# Fitting a helical minibinder to HypC

The starting design is a 71-residue minibinder with three helices, the first and third of which lie against bacterial HypC, a [NiFe] hydrogenase metallocenter assembly protein.

Target sequence: MCLAIPGELVELVEKHGLRFGKVRFAGVSREVCMEYQPQAQIGDFVLVHVGFAISTIDREEAAKAWEVLEALGQTEELRDGLEER

Starting design: NNKKKLTEEEKKEIFDEFMKITEGDPEEWEESLDELEEKAKKMDDDRREVVEDLLDIVRENIELQKKILKQ

This is the structural model for those sequences.
Amino acid sequence: MCLAIPGELVELVEKHGLRFGKVRFAGVSREVCMEYQPQAQIGDFVLVHVGFAISTIDREEAAKAWEVLEALGQTEELRDGLEER
Amino acid sequence: NNKKKLTEEEKKEIFDEFMKITEGDPEEWEESLDELEEKAKKMDDDRREVVEDLLDIVRENIELQKKILKQ
């Protein structure tokens, strides 16, 4: 219910009978539990809620989700800068 | 013995614990994860390994989220 970060699933690995995936968030990758998205495949995009992939989305949806995140996390500073430009 | 893998019900219980924590107040996440880590020390080996792996994952994801949103 909180913020979800979009990323691209780039690797899948199994540990202890659980599916984990390496998810690339822009230029940084982190391992994520994939048990809620059993159909996700490498190349898919997912929404990640603090270590768990909770939804599978397409590239366009992921790009829009990133735009929302940038607005929430960076827009306050960016808005001030944009007006000066 | 059903091997060293958790049942689907056991996995759901573990996942639900993490979701309850991260659905709550972000200011309380670190303390709640620390409490779960202490609880994990009393679990059997198979359950403890899964919980400890998820703790590492969640903590690293919290740090990433901080970087993405706060510079």

On binder helix 1, F15, F18 and M19 gather around target F52, and T22 hydrogen-bonds to target H49. Helix 3 runs from target H16 and L18 across F20 toward R30, with binder N61 hydrogen-bonding to the backbone of target E31 and G51. Helix 2 contributes W29, against target V50.

All structures and changes in binding described here come from computation, not experiment. Each variant is compared with the parent sequence, the best design up to that point, and edits always refer to binder residues.

## 1. T22I, L64R, I68L

This variant scores far below the parent sequence. Binder L64 lies against target F25, V28 and R30, whereas arginine keeps only R30 and probably suffers from the neighboring positive charge. Isoleucine at 22 reaches target F52 but gives up the side-chain hydrogen bond to H49, and residue 68 moves from target W66 to I5.

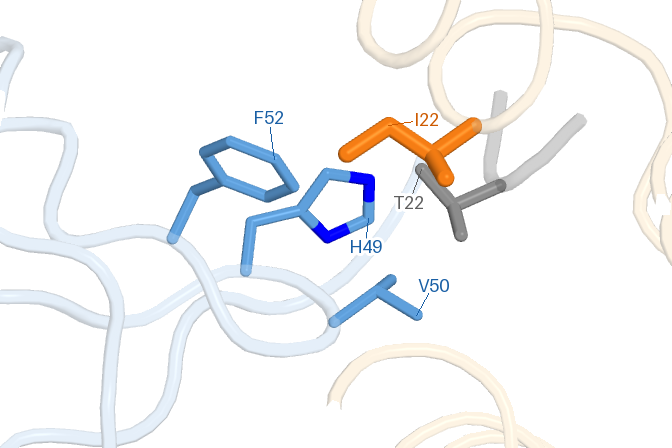
T22I with target H49, V50 and F52, showing the old side chain in gray, the new in orange and target residues in blue. These views use one predicted model apiece and draw its polar contacts as dashes; the description keeps to bonds found in a majority of the models.

## 2. M19Y, E49Y, E60Q

Together these edits are predicted to be very harmful. The flexible binder M19 touches target Y36, H49 and F52, but the stiffer tyrosine meets only H49. Tyrosine at 49 loses the hydrogen bond to target H16. A new backbone hydrogen bond between binder Q60 and target R30 apparently cannot compensate.

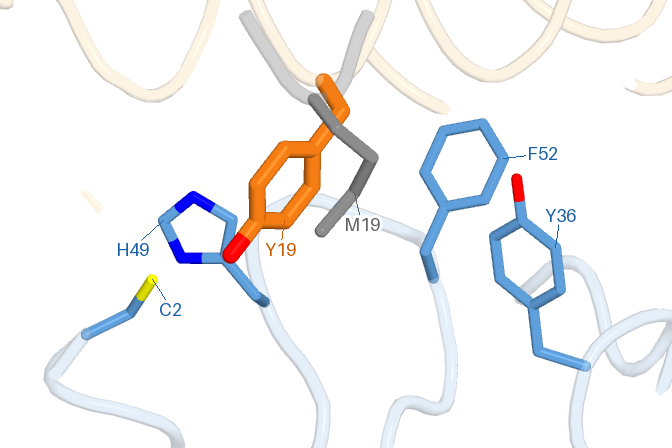
M19Y among target C2, Y36, H49 and F52.

## 3. L54A, E60L

The pair comes out behind in the prediction. Binder L54 fills a hydrophobic patch formed by target F20, C33 and F52, while alanine only grazes F52. Residue 60 stays at the fringe of target R30 either way, so lost packing at 54 is the likelier cause.

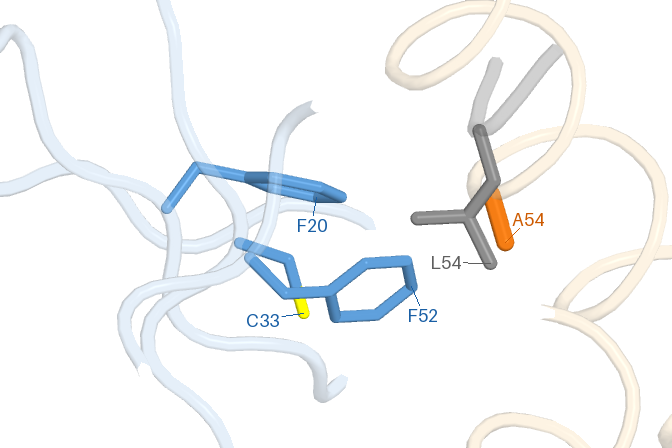
L54A facing target F20, C33 and F52.

## 4. D16L, V50F

This variant is expected to be a much weaker binder. Valine at binder position 50 rests on target H16 and L18. Phenylalanine keeps only L18, which binder K11 no longer touches, suggesting that the ring is too bulky here. Leucine at 16 loses a faint contact with target Y36 and finds no lasting partner.

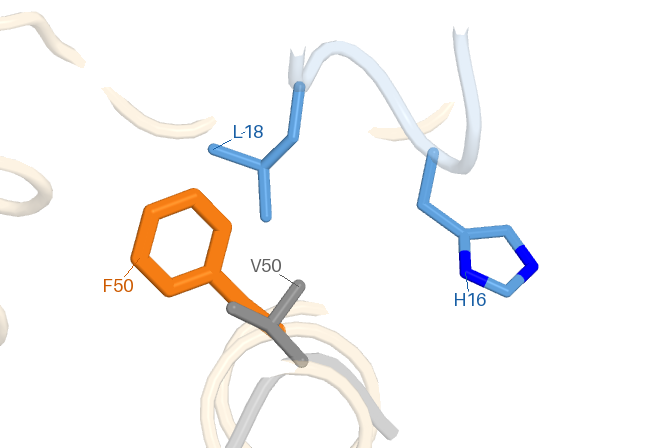
Binder V50F beside target H16 and L18.

## 5. E23S, N61M, L64A

The combination scores below the parent sequence. Methionine at 61 adds contacts with target F25 and R30, but lacks the amide that bonds to the backbone of target E31 and G51. Alanine at 64 withdraws from target F25 and V28, and residue 23 remains peripheral. The loss at either 61 or 64 could explain the decline.

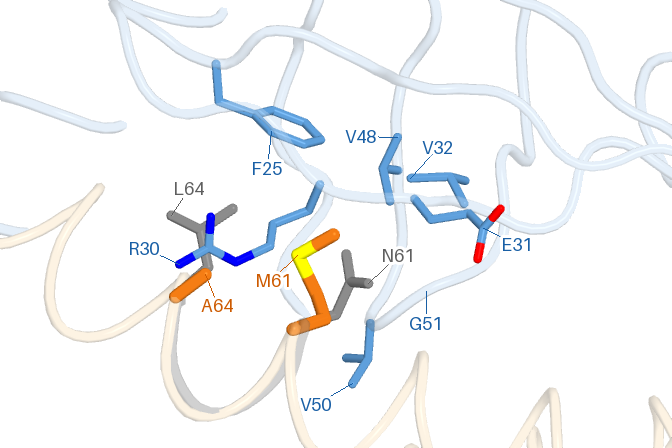
N61M and L64A near target F25, R30, E31, V50 and G51.

## 6. F18M, E49P, V58S

The prediction puts this variant far behind, although its contacts change little. Binder M18 still meets target F52, and binder P49 touches target H16 without the former hydrogen bond. Serine at 58 bonds to the backbone of target V50, while binder N61 loses its bond to target G51. Proline has no backbone NH and may also unsettle helix 3.

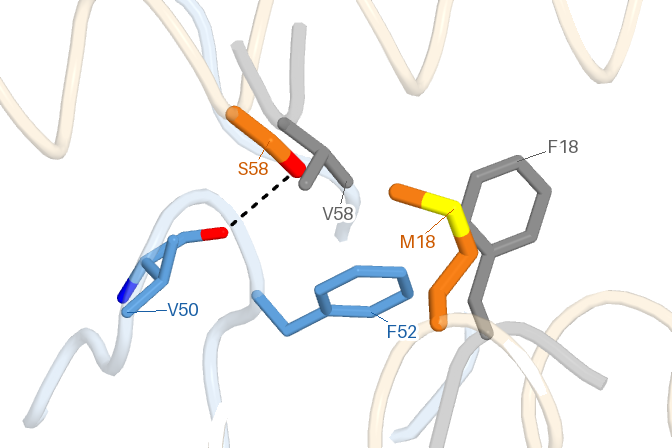
V58S and F18M with target V50 and F52.

## 7. F15V, D53Y, I57V

This variant scores above the starting design and becomes the parent sequence. Binder D53 offers only a hydrogen bond to target H16. Tyrosine spreads across target K15, H16, F20 and E31 and hydrogen-bonds to K15 and E31, a ring with a polar tip matching a surface of mixed character.

Both valines surrender contacts, residue 15 with target C33 and residue 57 with target E31 and G51. Meanwhile binder D16 gains a hydrogen bond to target Y36, and binder V58 settles on target F52. Smaller side chains may let the helices seat more closely, though their effect cannot be separated from the tyrosine's.

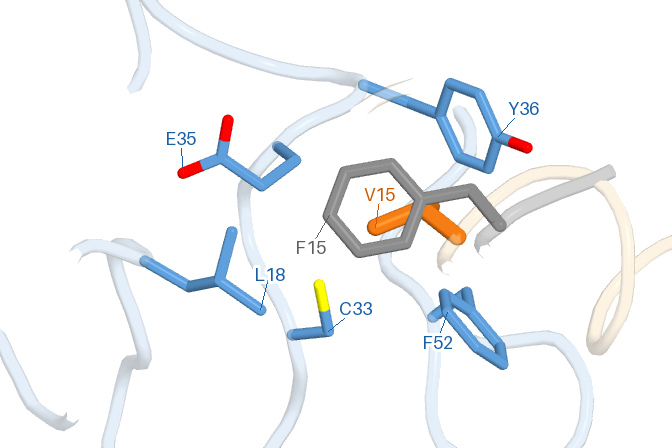
F15V against target L18, C33, E35, Y36 and F52.

## 8. V15A, M19R, N61D

A much weaker binder is expected from these edits. Alanine at 15 lets go of target L18 and E35, and arginine at 19 leaves target H49 and F52. Aspartate at 61 bonds to the backbone of target V50 and G51 but no longer to E31, plausibly because a carboxylate cannot donate a hydrogen bond as an amide can.

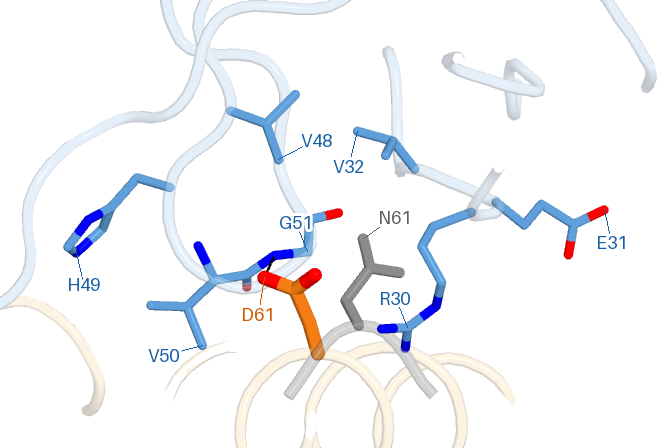
N61D between target R30 to V32 and V48 to G51.

## 9. V50I, L54D, L69I

These edits are predicted to be harmful. Aspartate at 54 keeps target F20 but loses L18 and C33, and placing a charge on this nonpolar patch is probably costly. Isoleucine at 50 adds contact with target H16, while binder residue 69 stays at the margin of the interface.

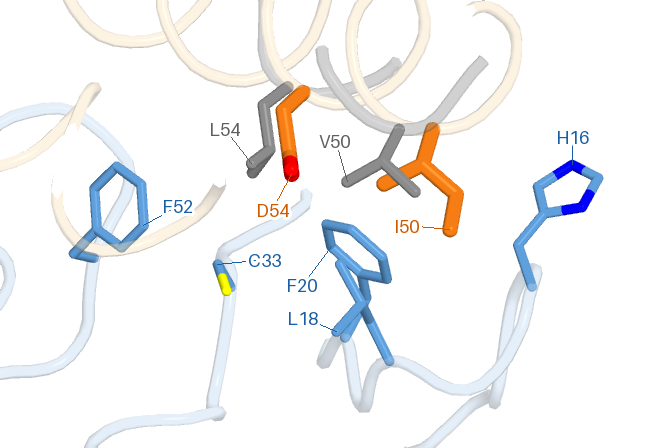
Binder L54D and V50I with target H16, L18, F20, C33 and F52.

## 10. V50A, E60D, Q65Y

This set is predicted to be harmless but no real gain, and it is not carried forward. Alanine at 50 touches target H16 and L18, and binder L6 arrives at target G17 and L18. Residue 65 shifts from target I5 to V50, while aspartate at 60 only skims target R30. Binder V15 leaves target L18 and binder I68 leaves target W66, so gains and losses may cancel.

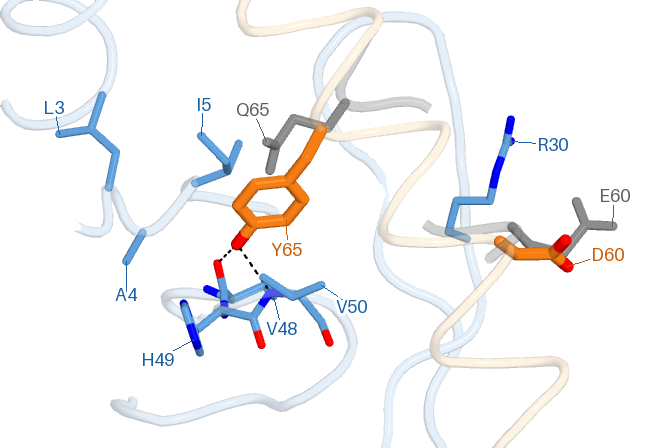
Q65Y and E60D near target I5, R30 and V50.

## 11. V50A, L69D

The variant comes out ahead in the prediction, and both edits join the parent sequence. Alanine at 50 retains target L18, and binder L6, in a loop, again reaches target G17 and L18. That recurrence suggests that alanine makes room for the loop. Binder D69 scarcely reaches target Q74, so the contacts do not explain any part it plays.

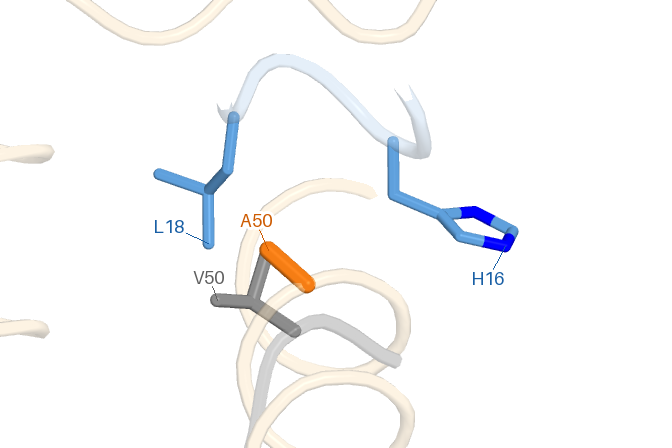
Binder V50A beside target H16 and L18.

## 12. L6R, Y53W, V57I

With these edits the design scores far below the parent sequence. Tryptophan at 53 covers the same residues as tyrosine but drops the hydrogen bond to target K15. Arginine at 6 exchanges contact with target L18 for a bond to the backbone of target H16. Isoleucine at 57 extends to target G51, and binder N61 loses its backbone partners, target E31 and G51, perhaps through crowding.

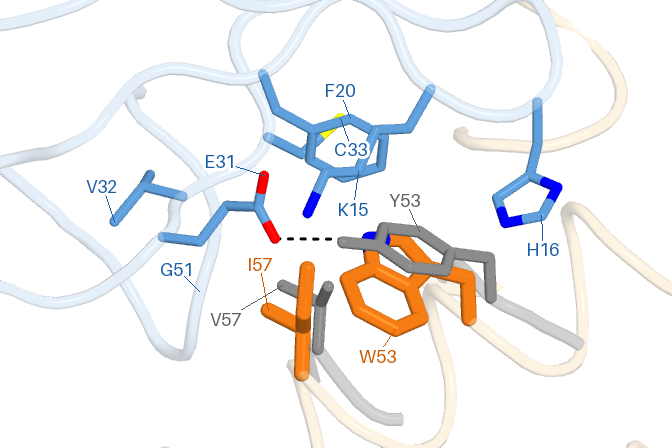
Y53W and V57I over target K15, H16, F20, E31 and G51.

## 13. K11Y, E49Q, A50F

The result is expected to be a weaker binder. Tyrosine at 11 hydrogen-bonds to target H16, where lysine bonds to the backbone of target G17. Phenylalanine at 50 spans target H16, L18 and F20. However, binder Q49 loses touch with target H16, and binder L6 leaves target G17 and L18. The new rings seem to gain their contacts at their neighbors' expense.

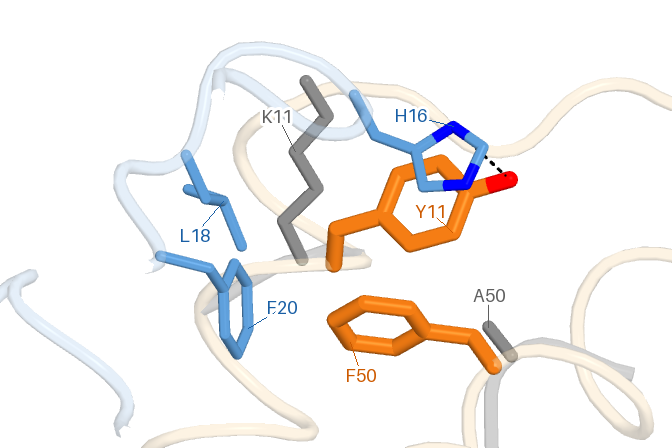
K11Y and A50F with target H16, L18 and F20, the old binder overlaid on the new pose.

## 14. L6Y, Q65V

This pair falls behind in the prediction. Tyrosine at 6 keeps target G17 but misses L18. Glutamine at 65 lies against target C2, whereas the shorter valine only brushes target I5 and V50. Both edits thin the packing, and either could be responsible.

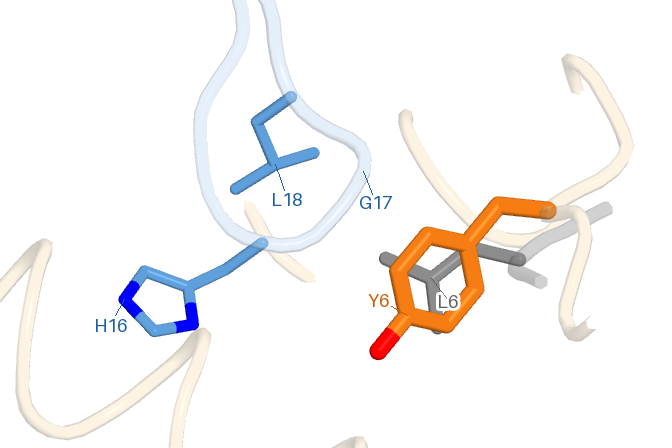
L6Y next to target H16, G17 and L18.

## 15. D16N, V57L

These conservative edits are predicted to be harmful. Asparagine at 16 keeps a hydrogen bond to target Y36 but loses the one involving the backbone. Leucine at 57 trades target E31 for G51, and binder N61 again loses its bonds to both. Isoleucine accompanies the same loss in variant 12, which supports the idea that bulk at 57 disturbs the asparagine a helical turn away. The starting design holds those bonds with I57, so any such effect depends on context.

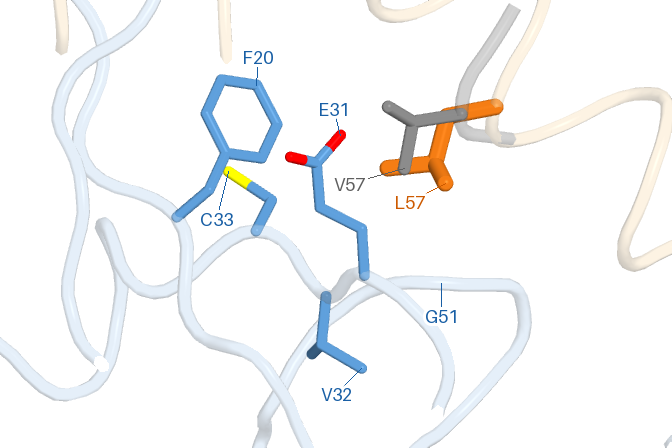
V57L among target F20, E31, V32, C33 and G51.

## 16. T22V, E60D, I62V

This variant is expected to be a stronger binder and becomes the parent sequence. Valine at 22 preserves the backbone hydrogen bond to target H49 and, with a methyl replacing the hydroxyl, nestles against target H49, V50 and F52. Aspartate at 60 forms a salt bridge with target R30, and valine at 62 stays on target V50.

Packing and charge pairing may both help, but neither is isolated. Isoleucine at 22 makes similar contacts in the unfavorable variant 1, and E60D forms no salt bridge in variant 10.

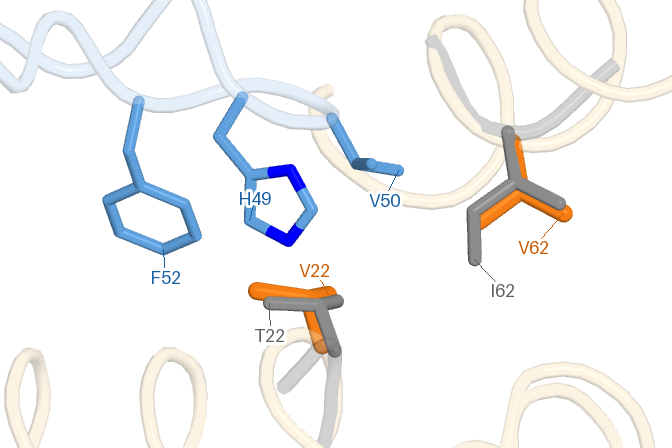
T22V and I62V around target H49, V50 and F52.

## 17. N61I, Q65L

The pair scores far below the parent sequence. Isoleucine at 61 touches target R30, V50 and G51, but its side chain cannot hydrogen-bond to the backbone of target E31. Leucine at 65 moves from target C2 to V50. Every replacement tried for binder N61 loses the bond to target E31, making this a likely contributor.

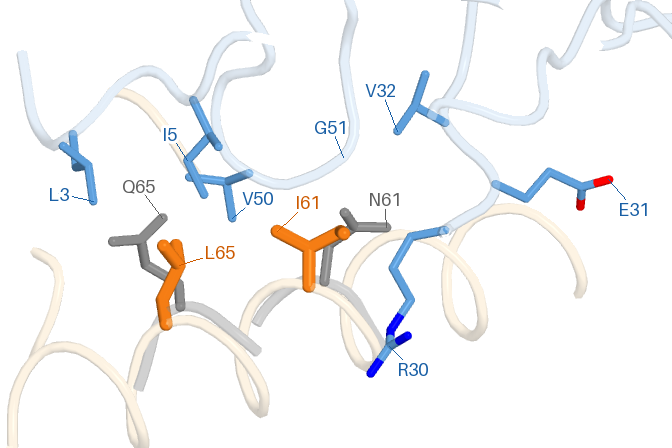
N61I and Q65L near target I5, R30, E31, V50 and G51.

## The final design and what HypC asks of a binder

The best design is variant 16, which scores far above the start. It carries F15V, D53Y and I57V from variant 7, V50A and L69D from variant 11, and its own T22V, E60D and I62V.

Final design: NNKKKLTEEEKKEIVDEFMKIVEGDPEEWEESLDELEEKAKKMDDDRREAVEYLLDVVRDNVELQKKIDKQ

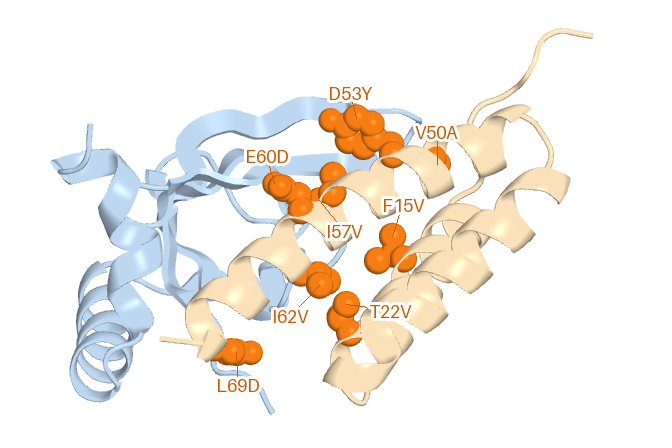
The final complex, with the target pale blue, the binder pale orange and side chains that differ from the start as orange spheres.

Because every variant combines edits, preferences at single positions are inferences. The predictions favor a nonpolar center, with binder V15, F18, M19, V22, L54 and V58 surrounding target F52, and L54 also covering target F20 and C33. Beside it they favor well-placed polar groups: asparagine at 61 for the backbone of target E31, tyrosine at 53 across target F20 and E31, aspartate at 16 for target Y36, and aspartate at 60 opposite target R30. Small side chains, alanine at 50 and valine at 57, appear to leave room for their neighbors.

The predictions disfavor variants that shrink or charge binder position 54, replace binder M19 or N61, put an aromatic ring at 50, enlarge the valine at 57, place proline in helix 3, or bring an arginine up to target R30.